# Side-chain replacements in a minibinder against RadB

The binder covers a surface of RadB, a DNA repair and recombination protein from Thermoplasma volcanium, where an exposed strand edge lies beside a hydrophobic patch bordered by helices and charged side chains. All structures and effects on binding described here are computed, and none is measured.

Target sequence: MMEEISLQEKIEKLPLGVACIDGLTNGGLEAGIITEIFGEGGSGKSNVCMLAACSALRLGKKVVFIDSEGFSSERFLSICKADNSKLKVIRVFSLDDQEVAITKFSKIIEKDASYGLFILDSFSEFFRLERTGDNQSRVIDFQRQLSLLSSIAAKRKIPVLITNQIYQDIANGDILPFGGYVVDHIMKAIYRLERLPDGRRKMTVMKHRSVKEGNSVEFRIVQDGISCEVKNGN

Starting binder, 66 residues: MIRLEFDFPEFNEENAERIAKELKEHGIKSRVLVGDDGEYAVEVETDNGVAILFHPDDTVIIDIPR

Structure prediction before any mutation:
Amino acid sequence: MMEEISLQEKIEKLPLGVACIDGLTNGGLEAGIITEIFGEGGSGKSNVCMLAACSALRLGKKVVFIDSEGFSSERFLSICKADNSKLKVIRVFSLDDQEVAITKFSKIIEKDASYGLFILDSFSEFFRLERTGDNQSRVIDFQRQLSLLSSIAAKRKIPVLITNQIYQDIANGDILPFGGYVVDHIMKAIYRLERLPDGRRKMTVMKHRSVKEGNSVEFRIVQDGISCEVKNGN
Amino acid sequence: MIRLEFDFPEFNEENAERIAKELKEHGIKSRVLVGDDGEYAVEVETDNGVAILFHPDDTVIIDIPR
């Protein structure tokens, strides 16, 4: 397939409705690419996913949310007061389930232009080696899943949002998402979320096509979502 | 395809480093990683992509596609 790119065409973005994050991301999640958020447990990854889902629902778009992290309906309803009838939450329990869900919804989205966001929270939960003897299968699933996600993002011009676990390289102490930087060309936007000692969260640009790497914002997770505290004391 | 087989009583930092050393002897780049849950992994670079190995069991089999 060939497509002529107009230099005058605006890049569509899905804002989260959270001023500090929308500022950090230069307007929100970019349509047509995979955005990755990685961080430790409790760093706010699922809250960002739920805010993104809520934003797409407010725009009247359908949302697919593939969940391996224990999606809480109670938490989502505290974050999002919009009509949620267009949200599909698909709980998956294995790597096979995850690949089936990605494949199925890629096909559905290709035929239904009303979809505006695809979320996978988390991408990495099931890539642990649970049985001896089959590393070949896991390599194939990793690459296939990322290829499918990249293709649906590009073809349908929707944002795809994935979350990922952190790892530390023991040789040099670097903090990395699962899969390392080897697949950086697939992830066009990468952010790190981290917990700070006083209960704040920090979101840092690790890779972006147009935003400066290293830029960051701080925020708190609150009952109805995320609160930006960029001007404490004034 | 390269097949490497290890039989460990436990997958810990030392055994992850032994895998990385063996891979290096075959000209294969790898890293030893530790997760925030304290579990170790070996990230392996192959011609076809990246394979990551987490092994809670005592036997590790690495099949590396070319």

In the starting model, the binder's second strand forms backbone hydrogen bonds with target Gln168 and Ile170. Its fourth strand rests against target Val139, Phe178 and Val182, while its Asp37 and Glu39 form salt bridges with target Arg128. Each step makes replacements in the incumbent, the best binder so far, and is judged against it.

1. Should Phe54 to Ile be adopted, the target is predicted to be held about equally tightly. In the incumbent, this loop residue lies against target Arg128 and Phe178. The variant cannot be placed reliably, so whether isoleucine takes over the ring's contacts is unknown. Phe54 stays.

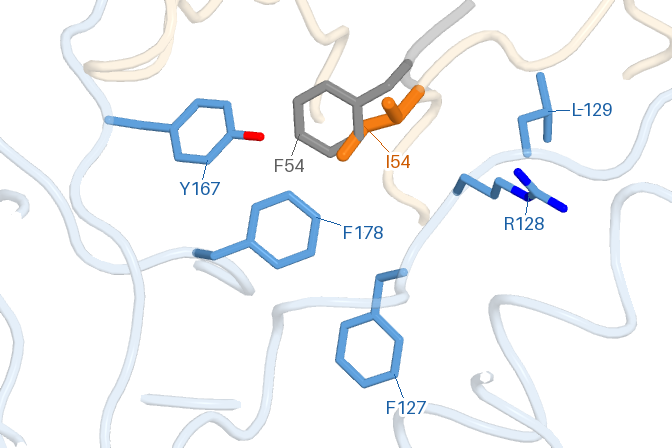
Binder Phe54 to Ile, with the old side chain in gray, the new one in orange, and target residues including Arg128, Tyr167 and Phe178 in blue. The close-ups each come from a single predicted structure, whose polar contacts are dashed; the text counts only contacts that most of the models share.

2. In the calculations, Gly49 to His, His55 to Trp and Asp63 to Asn together leave predicted binding essentially unchanged. The original residues only graze target Gln143, Thr132 and Gln136, respectively, so they may have little to lose. The new contacts are uncertain, and the set is not retained.

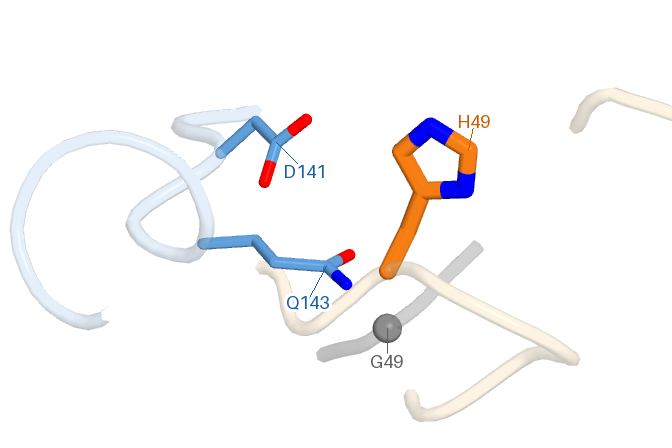
Binder Gly49 to His, with target Asp141 and Gln143.

3. As long as Val34 to Asp is included, the binder is expected to underperform the incumbent. Val34, on the second strand, bonds to the backbone of target Gln168 and leans on target Ile170. No dependable arrangement emerges for the variant, but a carboxylate plausibly suits both the strand and its nonpolar neighbour poorly. Valine stays.

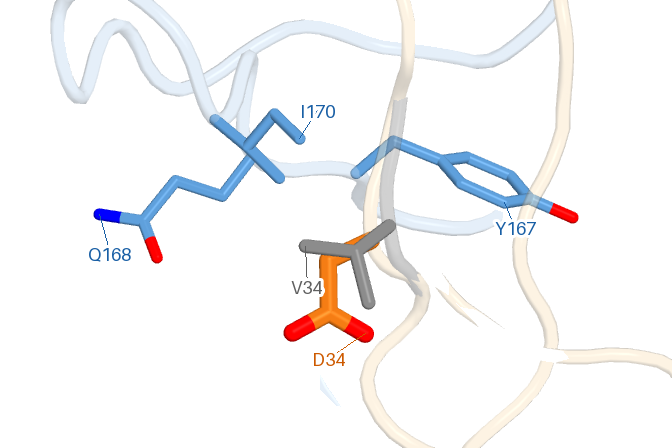
Binder Val34 to Asp, with target Tyr167, Gln168 and Ile170.

4. The combination of Leu33 to Tyr, Asp36 to Ile and Gly49 to Asn weakens predicted affinity. Binder Leu33 normally touches target Tyr167 and Asp169, and the loop residue Asp36 hydrogen-bonds to the backbone of target Gly41. An isoleucine side chain cannot supply that bond, but the variant's placement is unresolved and no single replacement can be blamed. All are discarded.

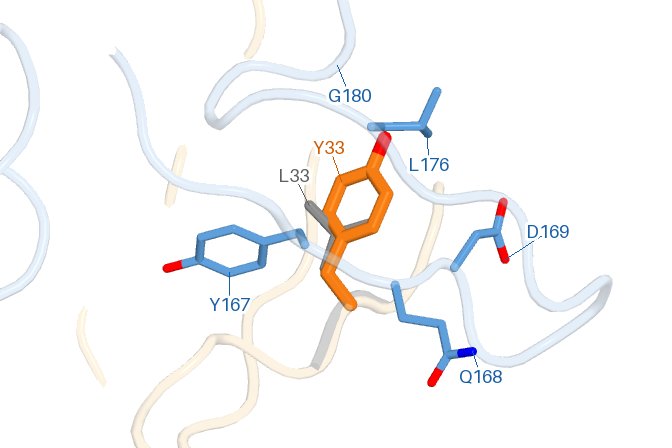
Binder Leu33 to Tyr, with target residues including Tyr167, Asp169 and Leu176.

5. Put simply, Asn48 to Asp is predicted to make the binder stick much as before. This loop position brushes target Gln143 in both forms, and aspartate also approaches target Asp141. Contacts appear elsewhere, including a salt bridge from binder Asp36 to target Arg128, but bring no evident advantage. The incumbent stands.

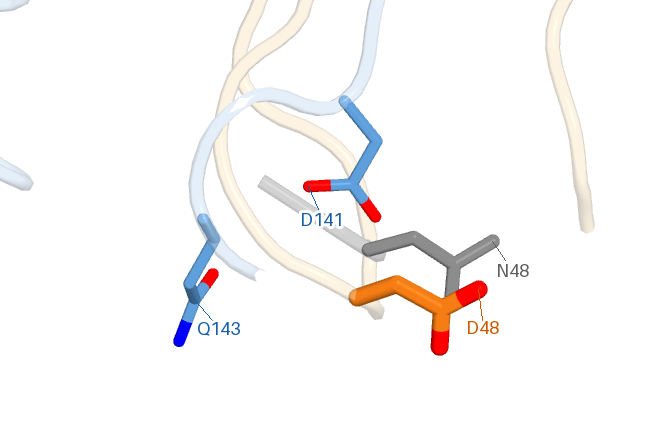
Binder Asn48 to Asp, with target Asp141 and Gln143.

6. Modelled engagement of the target by the Val34 to Leu variant remains about the same. Leucine preserves the backbone bond to target Gln168 but loses contact with target Ile170. The binder shifts, bringing its Tyr40 against that isoleucine, which may compensate, while its Asp36 releases target Gly41. The replacement is not kept.

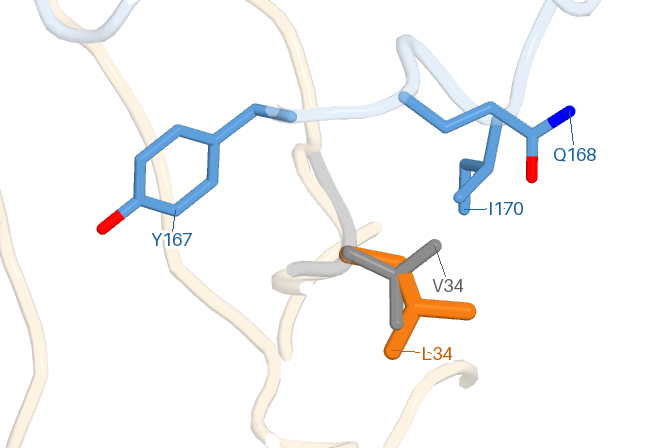
Binder Val34 to Leu, with target Tyr167, Gln168 and Ile170.

7. Should Glu13 to Val, Val34 to Thr and Val50 to Leu be adopted, the target is expected to be held slightly more weakly. Binder Glu13, in the first helix, joins Val34 against target Ile170, and binder Val50 meets target Val182. Threonine may put an unwelcome hydroxyl in a nonpolar contact, but the replacements are not separated and the new geometry is uncertain. None is retained.

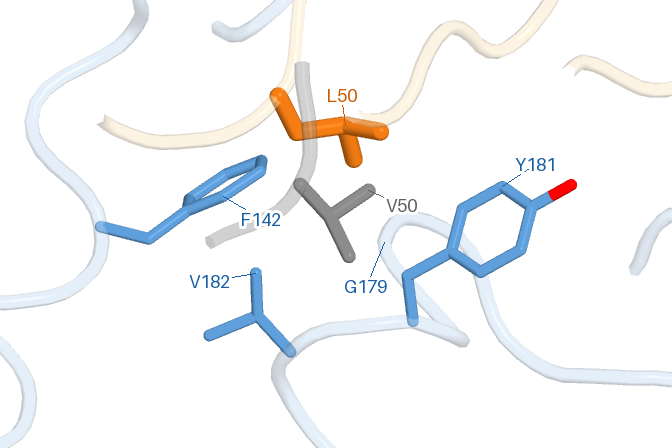
Binder Val50 to Leu, with target residues including Phe142, Tyr181 and Val182.

8. In the calculations, Asp47 to Pro is predicted to strengthen binding slightly. Neither residue makes a lasting contact with the target from this loop. Elsewhere, the backbone of binder Ile52 gains a hydrogen bond to target Arg138, and binder His55 settles against target Arg131. Proline restricts backbone motion and removes a negative charge, so the effect is probably indirect. This variant becomes the incumbent.

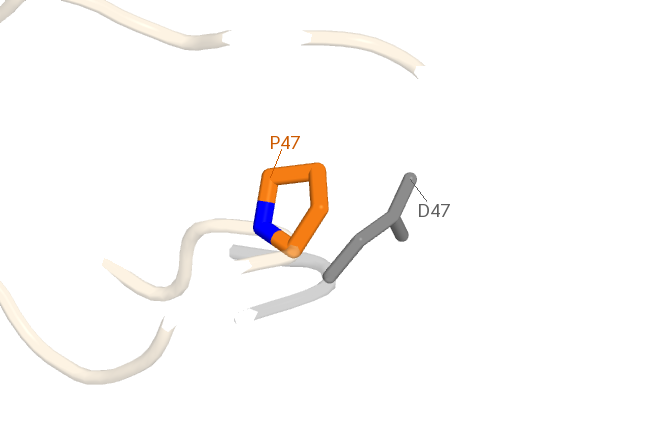
Binder Asp47 to Pro, with no target residue near enough to be drawn.

9. With Ile52 to Gln included, the binder is predicted to fall behind the incumbent. This fourth-strand position still touches target Phe178, but its backbone bond to target Arg138 disappears, and binder Phe54 parts from target Phe178. A polar amide appears ill suited to this aromatic surface, and a new salt bridge from binder Arg31 to target Asp169 does not make up the loss. Isoleucine stays.

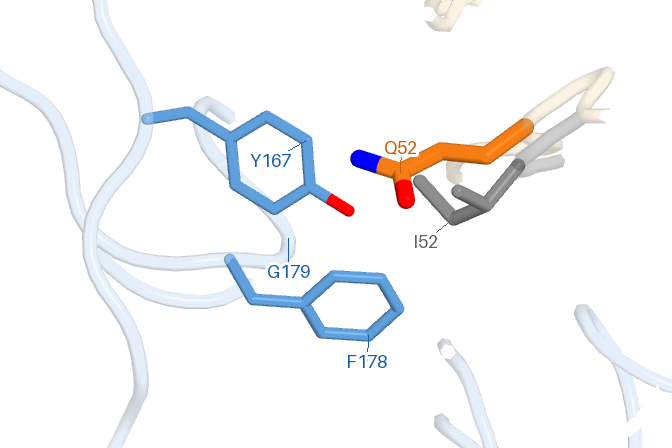
Binder Ile52 to Gln, with target Tyr167, Phe178 and Gly179.

10. Val34 to Leu, now made alongside Pro47, lowers computed affinity. As in step 6, leucine gives up target Ile170, binder Tyr40 moves in, and binder Asp36 loses target Gly41. This time the bond from binder Ile52 to target Arg138, gained with the proline, also goes. Leucine seems to force a readjustment whose cost depends on the rest of the binder, and it is again discarded.

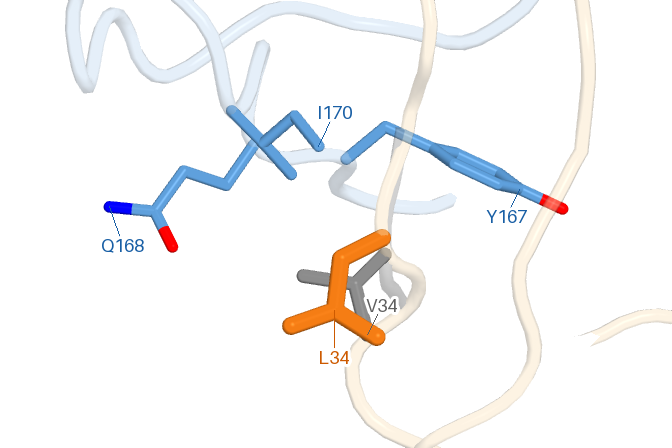
Binder Val34 to Leu, shown beside target Tyr167, Gln168 and Ile170.

11. In short, Val34 to Ile, Asn48 to Tyr and Ile52 to Trp together are predicted to make the binder stick more tightly. Ile34, branched next to the backbone like valine, keeps the contacts with target Gln168 and Ile170. Tyr48 turns a marginal position into one that hydrogen-bonds to target Asn135 and lies against target Gln136. Trp52 extends beyond target Phe178 to cover target Tyr167, Leu176 and Gly179, and binder Arg31 gains a salt bridge with target Asp169. Broader burial of nonpolar surface is a likely contributor, although no replacement can be credited alone. All three enter the incumbent.

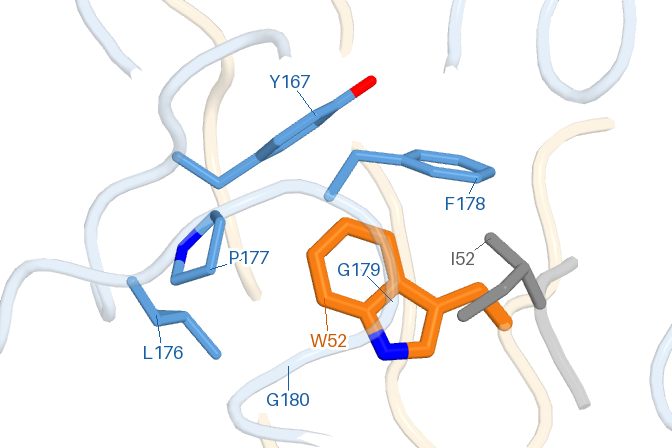
Binder Ile52 to Trp, with target residues including Tyr167, Leu176, Phe178 and Gly179.

12. Predicted engagement of the target by the Asp36 to Asn variant wanes. Asparagine still touches target Glu40 and Ile166, but the hydrogen bonds to target Gln165 and the backbone of target Gly41 are gone. Removing a negative charge near a glutamate might seem helpful, yet the carboxylate apparently matters more as a hydrogen-bond acceptor. Aspartate stays.

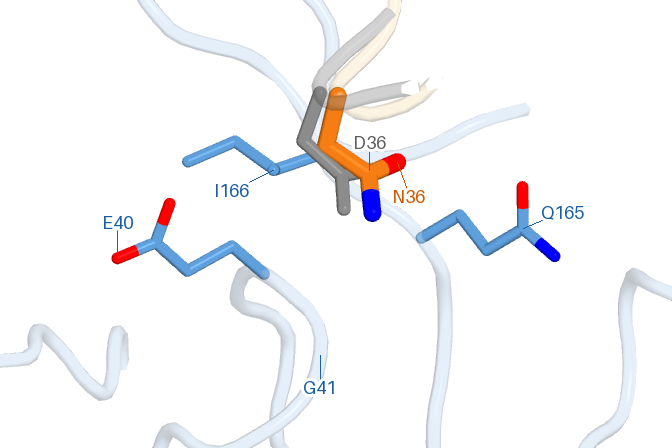
Binder Asp36 to Asn, with target Glu40, Gly41, Gln165 and Ile166.

13. Should Thr59 to Ser be adopted, the predicted hold on the target is about as tight as before. On the fifth strand, threonine scarcely reaches target Asn135, whereas serine forms hydrogen bonds along target Gly133, Asp134 and Asn135. Binder Asp58 meanwhile loses a salt bridge with target Arg138, and binder Asp36 a backbone bond with target Ile166. Gains and losses may cancel, and the incumbent stands.

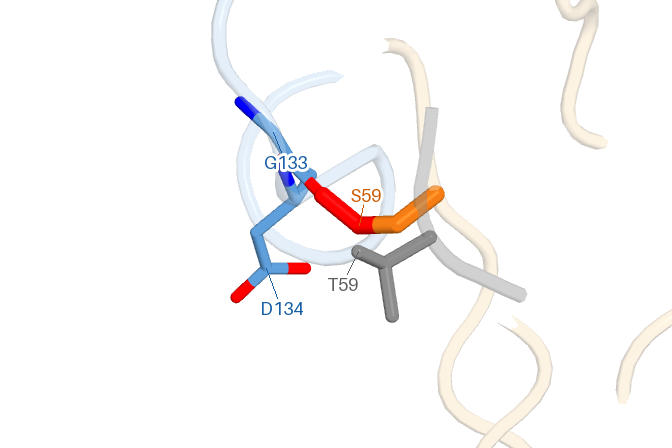
Binder Thr59 to Ser, with target Gly133 and Asp134.

14. In the calculations, Ala51 to Leu slightly strengthens predicted binding. From the fourth strand, alanine touches only target Asn135, while leucine also reaches target Val139, plausibly burying more hydrophobic surface on that helix. Binder Val50 regains target Val182, and binder Asp37 adds a hydrogen bond to target Gln165. Leu51 is carried forward.

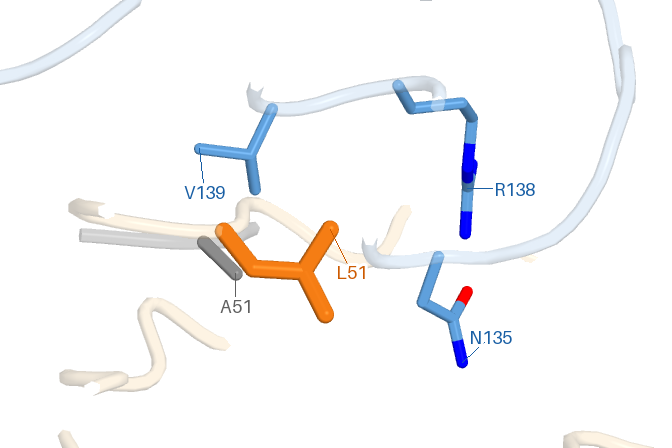
Binder Ala51 to Leu, with target Asn135, Arg138 and Val139.

15. As long as Asp36 to Lys is present, the binder is expected to bind less well than the incumbent. Lysine touches target Gly41 but forms no salt bridge with target Glu40, and the aspartate's hydrogen bonds are lost. Neighbouring binder Asp37 also releases target Arg128 and Gln165. As in step 12, the site appears to prefer a short, charged acceptor, and Asp36 is retained.

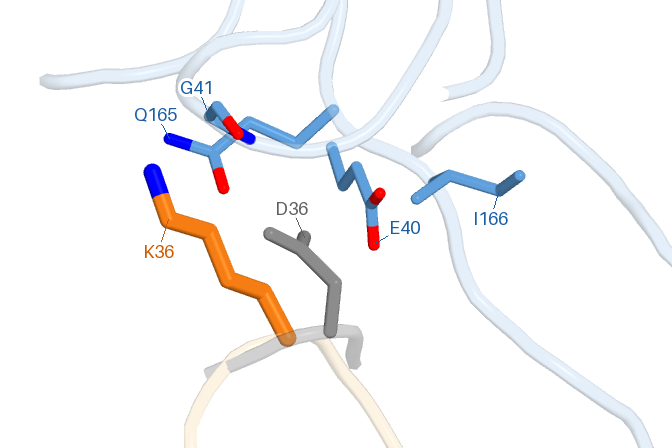
Binder Asp36 to Lys, with target Glu40, Gly41, Gln165 and Ile166.

16. Val50 to Trp reduces modelled affinity. The larger side chain finds no partner beyond target Val182. Nearby binder residues gain contacts with target Gln136 and Arg138, but binder Leu33 leaves target Leu176 and binder Glu39 loses its salt bridge with target Arg128. The added bulk may unsettle the wider interface, and valine stays.

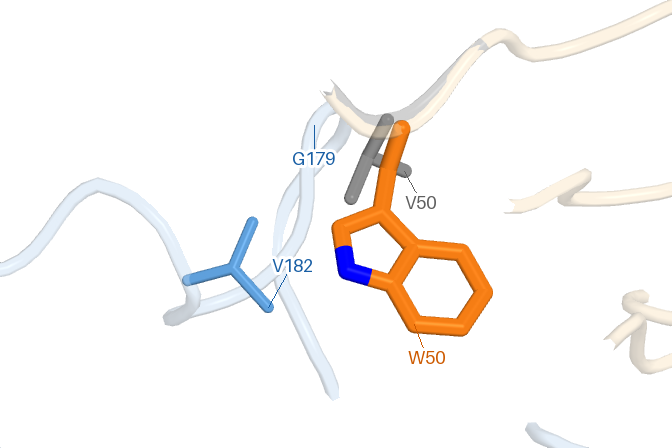
Binder Val50 to Trp, with target Gly179 and Val182.

The best design is the incumbent from step 14, carrying Val34 to Ile, Asp47 to Pro, Asn48 to Tyr, Ala51 to Leu and Ile52 to Trp. Its predicted binding is far better than that of the starting binder, and its interface is modelled with moderate confidence.

Final sequence: MIRLEFDFPEFNEENAERIAKELKEHGIKSRVLIGDDGEYAVEVETPYGVLWLFHPDDTVIIDIPR

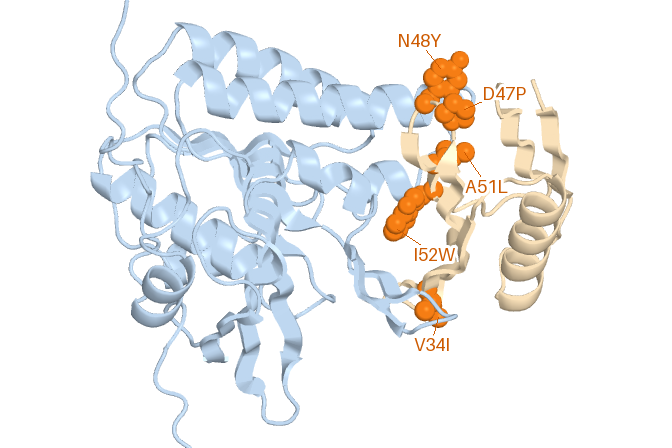
The final complex, with the target in pale blue, the binder in pale orange and the side chains that differ from the start as orange spheres.

Against this surface, the predictions favor a binder strand paired with the backbone of target Gln168 and Ile170, with valine or isoleucine at binder position 34. They favor aspartate at position 36, bonding to target Gly41 and Gln165, and a fourth strand that covers nonpolar surface: Val50 on target Val182, Leu51 on target Val139, and Trp52 across target Tyr167, Leu176 and Phe178. Binder Ile34, Tyr48 and Trp52 are supported only as a group, and Pro47 gives a small, apparently indirect gain. Binder Asp37 and Glu39 pair with target Arg128 in both the starting and final models, though neither is varied. The predictions disfavor aspartate at binder position 34, asparagine or lysine at 36, tryptophan at 50 and glutamine at 52, while leucine at 34 is neutral at best.